# Substitutions in a minibinder against molybdenum cofactor cytidylyltransferase

A helical methionine stood out at this site on molybdenum cofactor cytidylyltransferase from Bacteroidota, with a histidine and a tyrosine nearby and glutamates in the flanking loops. Every structure and binding outcome here was computed, and none was measured.

Target sequence: MTGIIILAAGSSSRLGKPKQNLIFKGKTLLQRAIETAIASVCEPVMVILGGNAAVIEPTIKNYDINIIHNPEWDEGMSSAIRTGISGLLKIEPNIQSVILMLCDQPFTDTYLLNHLIMANEEQGITACSYNNTTGPPVLFDAVYFNELLLLKGAEGAKKVIRKYPDKVIKILFPLGSVDIDTIEDFEQLNRE

Starting minibinder: MSILEKIIELLKSGNPEVREEALQALIELYAKYYRAYRRSESGSEEVQEILEEMREELKKAES

A model of the two together, with the target as the first chain:
Amino acid sequence: MTGIIILAAGSSSRLGKPKQNLIFKGKTLLQRAIETAIASVCEPVMVILGGNAAVIEPTIKNYDINIIHNPEWDEGMSSAIRTGISGLLKIEPNIQSVILMLCDQPFTDTYLLNHLIMANEEQGITACSYNNTTGPPVLFDAVYFNELLLLKGAEGAKKVIRKYPDKVIKILFPLGSVDIDTIEDFEQLNRE
Amino acid sequence: MSILEKIIELLKSGNPEVREEALQALIELYAKYYRAYRRSESGSEEVQEILEEMREELKKAES
């Protein structure tokens, strides 16, 4: 069983809205990430909210998911990851692995999530490669949960990935480098 | 020919678009068997063997 944690605790905004609530193809970025995760083989599906929870939660409360609030969101990404791993272990103490996923990568799809699971090796890390980086979406086997729980400040999944390079399987995901600033250009391409 | 055998054959195509479609089909087939394995009322060893075969074919295709 592979759980999935959607890290949505960031406080960034654009166009007067939290990034999580930006609309792409008729749904918020976070709604799209949730629907992608629900359609995968991952279970349970968890969403970690932070500083903008009051504005974000109404848009997602009707999904059958586990919403967890991170009161330490101002520390940085590490606190969201710790909150997610701790919450996952409360729900499924014997979970075998976890995918960490962002909502600001709008081209993450269900095939990619299932690909990470299918490709992963026992005690492995399966991560995405885009540009000159390796990062989310990333699958960690449960042997790495203690490493994730030790993250601090702005540290994120990349720190653990870099620590175990011989355990990392890379899945090419070129569109993973598309950030929020290029999303309007992508909408033009989808209109053909 | 089984659907898995057809997918395996297409993974060896010289055409990269055909290989990409075959890879997506392999992943979809894996997801169906994976859900069946997790929800197995009988604990089917046969489903587990098919899952491992698909994983080995993925490794071959990506090596």

The 63-residue binder faced that methionine, target M118, with its second and third helices. Each variant was built on and compared with the incumbent, the best design up to that point.

## Y to Q at position 30, E to M at position 62

Binder Y30, in helix 2, packed against target M118, while E62, in helix 3, hydrogen-bonded to target H115. With both substituted, the predicted interaction was strongly disfavoured, and no reliable pose emerged. Losing the ring, the hydrogen bond or both could have been responsible.

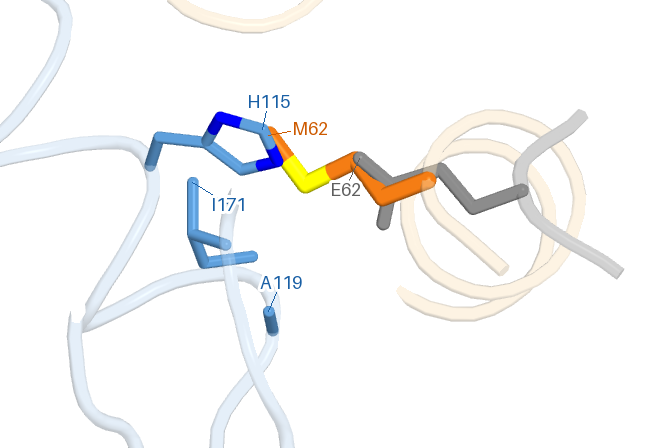
E to M at position 62, overlaid on the earlier pose near target H115, A119 and I171, with the old side chain gray, the new one orange and target residues blue. These views use one predicted model apiece and draw its polar contacts as dashes; the text follows the consensus of the predictions, so the two can differ.

## R to E at position 55

Binder R55, in helix 3, hydrogen-bonded to the backbone of target M118 and N120 and formed a salt bridge with target E121. According to the prediction, glutamate made the binder far worse at holding the target. The complex could not be placed confidently, plausibly because a negative charge now faced backbone carbonyls and another carboxylate.

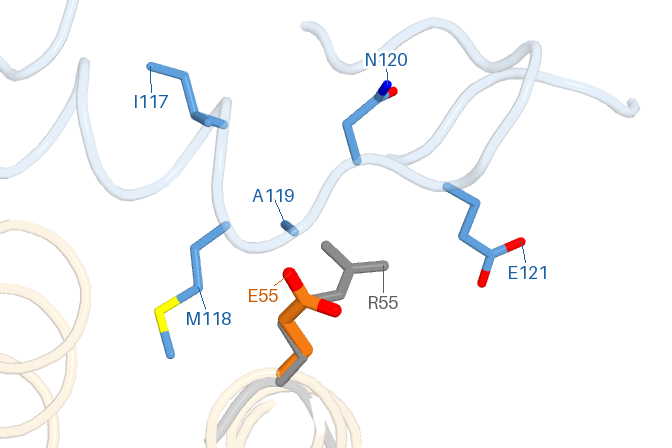
R to E at position 55, beside target M118, N120 and E121.

## R to H at position 35

From helix 2, binder R35 hydrogen-bonded to the backbone of target A39 and S40 and lay against target V41. The computed binding call for histidine was weaker than the incumbent. H35 held no steady contact, probably lacking the reach, although binder Q24 gained packing on target Y111.

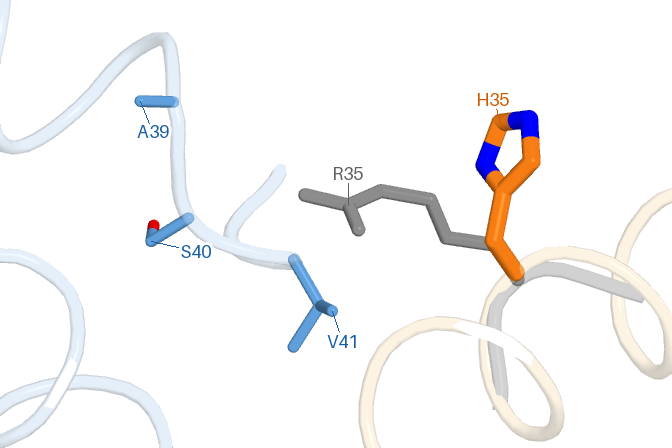
R to H at position 35, beside target A39, S40 and V41.

## E to L at position 28, R to A at position 55

Binder E28, in helix 2, packed against and hydrogen-bonded to target Y111, and R55 bound the target's M118, N120 and E121. Introducing leucine and alanine sharply decreased predicted affinity, leaving no trustworthy pose. Both substitutions removed polar contacts, so their effects could not be separated.

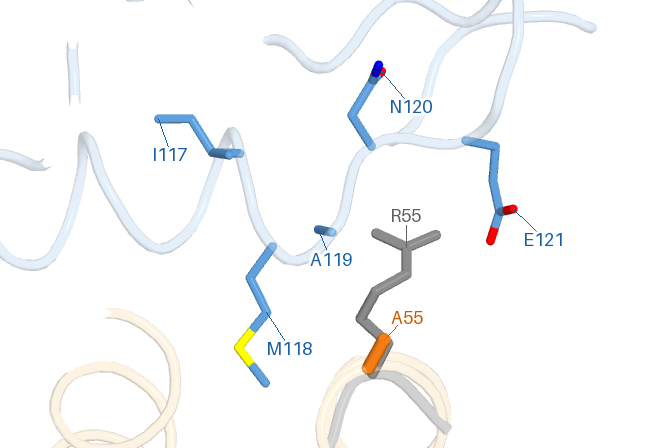
R to A at position 55, overlaid on the earlier pose near target M118, N120 and E121.

## L to V at position 23, Y to W at position 30

In helix 2, binder L23 had no steady target contact, and Y30 touched only target M118. After these substitutions, the binder showed a predicted gain in affinity and became the incumbent. V23 grazed target Y111, while W30 spanned target V41, I117 and M118. The broader indole probably covered more hydrophobic surface, though this pair alone could not assign the credit.

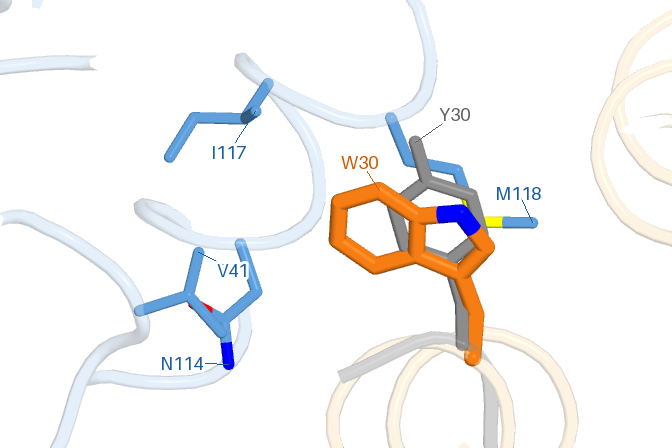
Y to W at position 30, beside target V41, I117 and M118.

## G to K at position 43, R to K at position 55

Binder G43 sat in a loop with no steady target contact, while R55 still made its hydrogen bonds and salt bridge. With lysine at both positions, the modelled interaction was favoured, and both were carried forward. K43 made no steady contact either, and K55 traded the polar contacts for packing on target M118. Added positive charge may have suited the target's glutamates, but the contacts did not explain the gain.

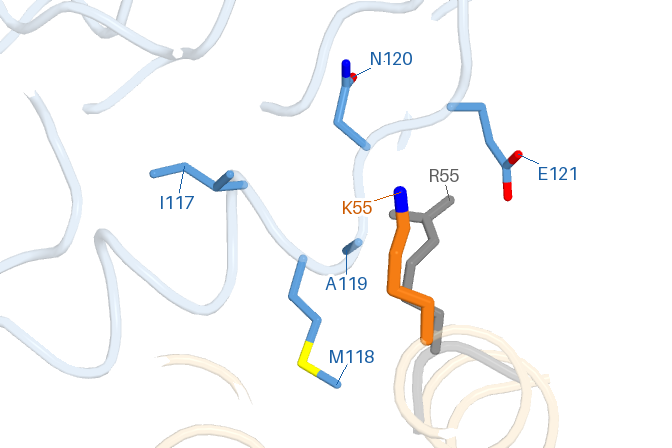
R to K at position 55, beside target M118, N120 and E121.

## L to I at position 26, R to E at position 38

In helix 2, binder L26 rested on target M118. R38 touched target M1, hydrogen-bonded to the target's V41 backbone and paired with its E43. The pair was predicted to hold the target about as well as the incumbent, which stayed.

I26 kept its contact, but E38 only brushed target M1. Binder K55 gained a hydrogen bond to the target's N120 backbone, while binder W30, K55 and L58 lost packing on target V41, M118 and A119, respectively. The salt bridge at position 38 was apparently dispensable here.

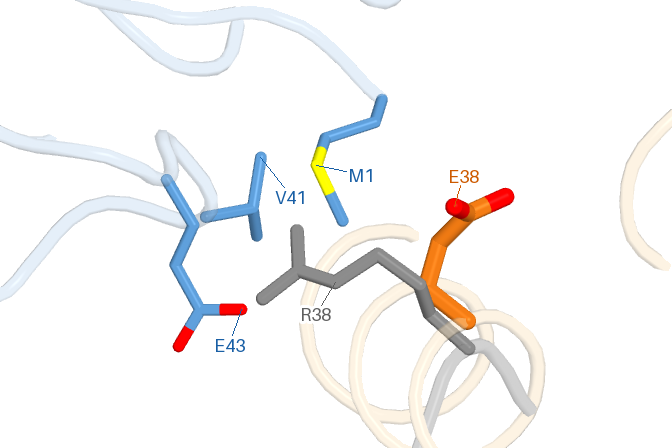
R to E at position 38, beside target M1, V41 and E43.

## L to F at position 26

Binder L26 was part of the cluster around target M118. With phenylalanine, the predicted binding call weakened. F26 still touched that methionine and binder K55 hydrogen-bonded to the target's N120 backbone, but binder L58 lost target A119. The bulkier ring may have disturbed neighbouring packing.

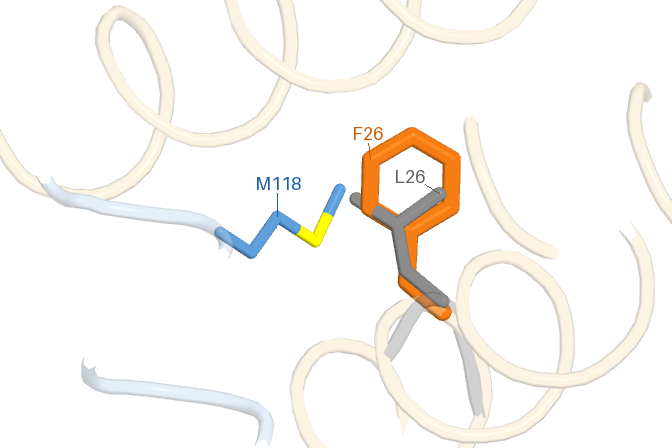
L to F at position 26, beside target M118.

## E to V at position 28, L to Q at position 58

Binder E28 lay against target Y111, and L58, in helix 3, against target M118 and A119. Introducing valine and glutamine greatly decreased computed affinity, and the pose became uncertain. A polar amide probably suited that nonpolar patch poorly, although valine's low helix propensity could also have contributed.

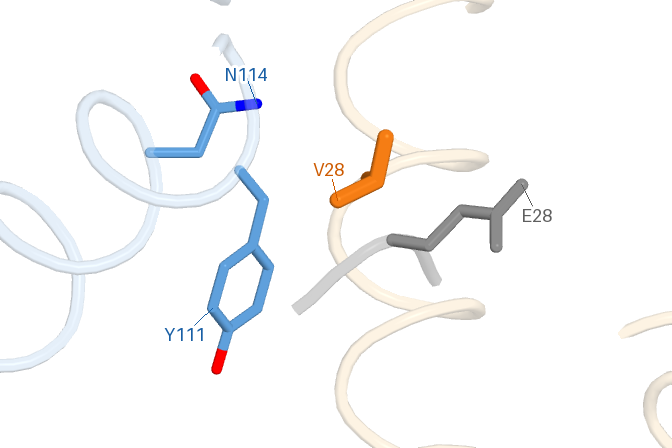
E to V at position 28, beside target Y111 and N114.

## E to G at position 41

Binder E41 was a loop residue without steady target contact. With glycine, predicted affinity was roughly at parity, and the incumbent stayed. G41 made no steady contact either, consistent with a position outside the interface.

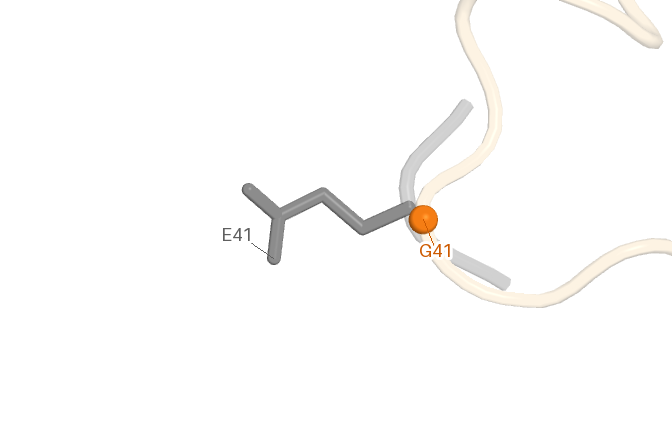
E to G at position 41, with no target residue close enough to draw.

## Q to Y at position 24

Binder Q24, in helix 2, only grazed target Y111. Under the tyrosine variant, the modelled interaction was essentially unaffected, so it was not kept. Y24 did pack against target Y111, suggesting that extra contact there was worth little.

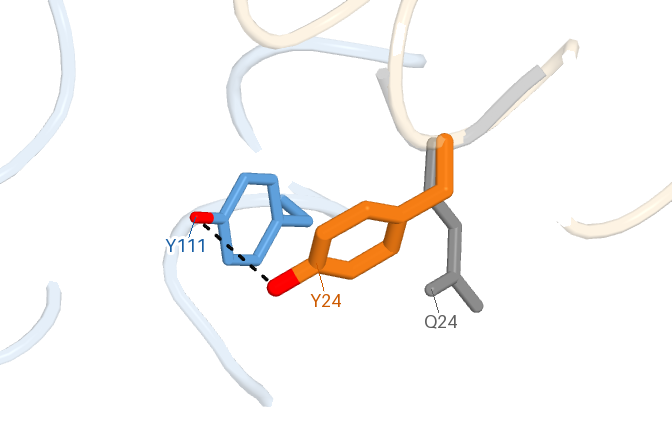
Q to Y at position 24, beside target Y111.

## L to F at position 26, L to I at position 58

Both binder leucines touched target M118, and L58 also reached target A119. The prediction made this variant far worse at holding the target.

F26 and I58 both met target M118, but I58 missed A119. Binder W30 gained target N114, and binder K55 swapped its packing for a hydrogen bond to the target's N120 backbone and a salt bridge with its E121. Since F26 alone had cost less, the beta-branched isoleucine probably added to the loss.

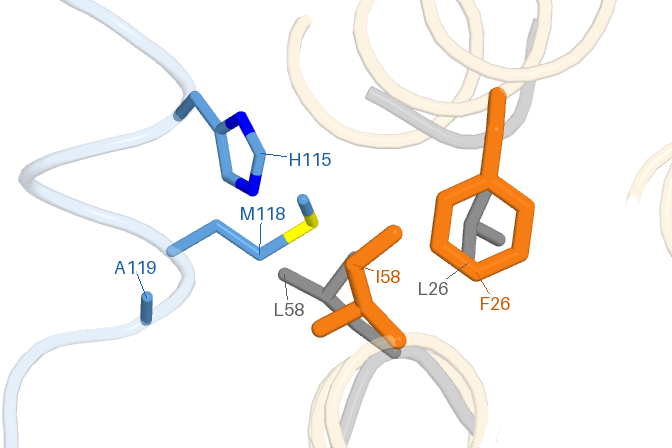
L to I at position 58 and L to F at position 26, beside target H115, M118 and A119.

## W to Y at position 30

Binder W30 covered target V41, I117 and M118. On reverting to tyrosine, the computed binding call weakened. Y30 reached only M118, supporting the inference that tryptophan's wider coverage had contributed to the earlier gain.

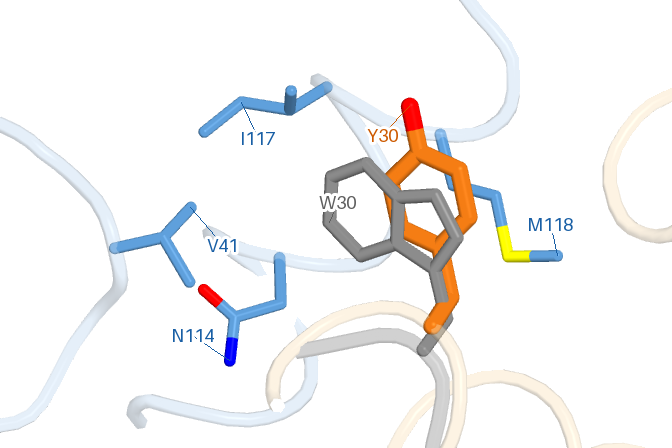
W to Y at position 30, beside target V41, I117 and M118.

## Y to M at position 34, L to N at position 58

Binder Y34, in helix 2, leaned on target V41, and L58 on target M118 and A119. Introducing methionine and asparagine cut predicted affinity severely, with no dependable pose. Short, polar asparagine was a plausible cause, but the lost aromatic ring could also have mattered.

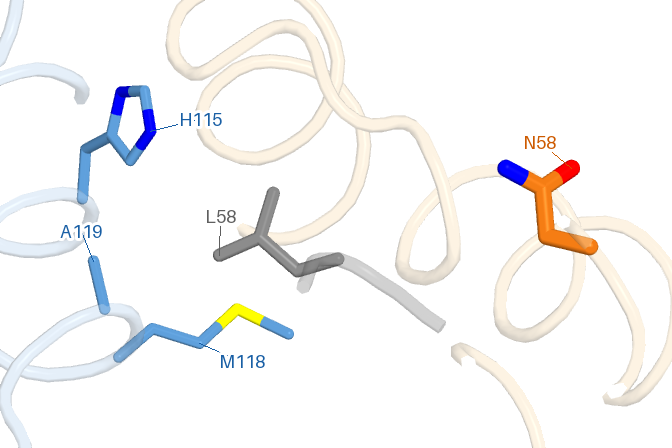
L to N at position 58, overlaid on the earlier pose near target H115, M118 and A119.

## I to V at position 27

Binder I27, in helix 2, packed against target N114, H115 and M118. With valine, the binder showed a modelled gain in affinity and became the incumbent. V27 kept those contacts and added target Y111, while binder A31 gained target N114. Trimming a methyl group may have let the helices settle closer.

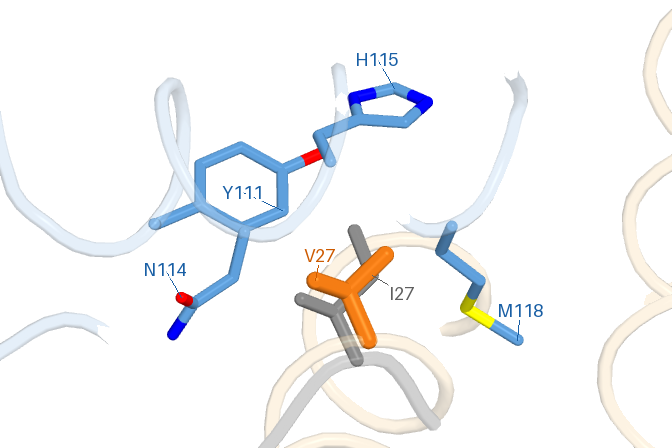
I to V at position 27, beside target Y111, N114, H115 and M118.

## Q to Y at position 24, E to N at position 28

Binder Q24 now packed on target Y111, and E28 had no steady contact. Under this variant, the predicted interaction was about unchanged, and the incumbent stayed. Y24 preserved the packing and N28 just brushed the same tyrosine, suggesting a tolerant edge of the interface.

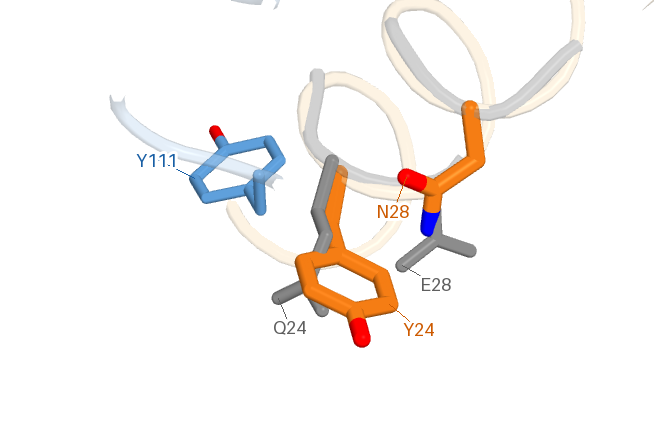
Q to Y at position 24 and E to N at position 28, beside target Y111.

## Q to Y at position 24, M to A at position 54

Binder Q24 rested on target Y111, while M54, in helix 3, skimmed target M118. The pair was predicted to be no better or worse at holding the target, and was not kept. Y24 and A54 made much the same contacts, so methionine's length apparently added little.

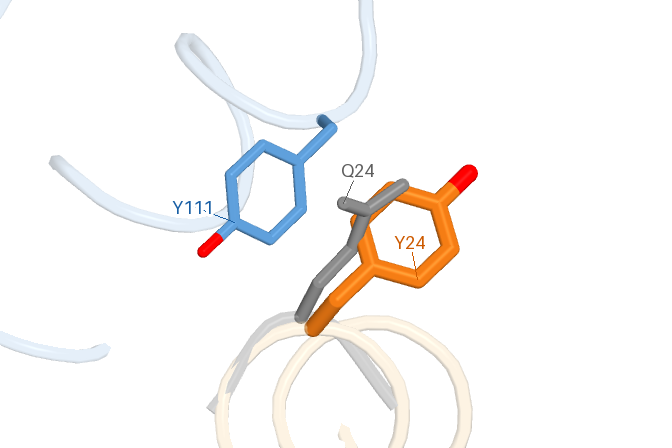
Q to Y at position 24, beside target Y111.

## The final design and what the target wants

The best design carried V23, V27, W30, K43 and K55. It was predicted to bind far better than the start, with a confident interface.

Final sequence: MSILEKIIELLKSGNPEVREEAVQALVELWAKYYRAYRRSESKSEEVQEILEEMKEELKKAES

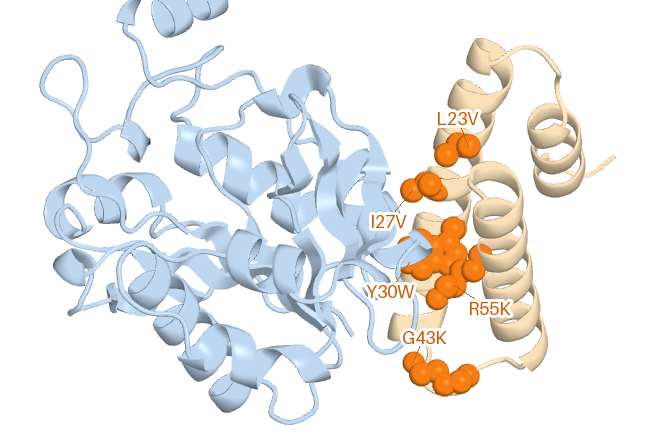
The final complex, with the target pale blue, the binder pale orange and side chains that differ from the start as orange spheres.

The predictions favoured a closely fitted hydrophobic cluster around target M118. That meant tryptophan at binder position 30 to reach target V41 and I117, compact valine at 27, an aliphatic residue at 26, and leucine at 58 against target H115, M118 and A119. Every variant replacing L58 fared far worse, though each carried a second substitution.

Around that cluster, they favoured arginine at binder position 35 for the target's A39 and S40 backbone, and a long basic residue at 55. Binder Y34 on target V41, K59 on target E121 and E62 on target H115 persisted but were never tested alone. Binder positions 24, 28, 38, 41 and 54 tolerated at least one substitution each.

The choices to avoid, by these predictions, were glutamate at 55, histidine at 35, phenylalanine at 26 and, less certainly, polar or beta-branched side chains at 58.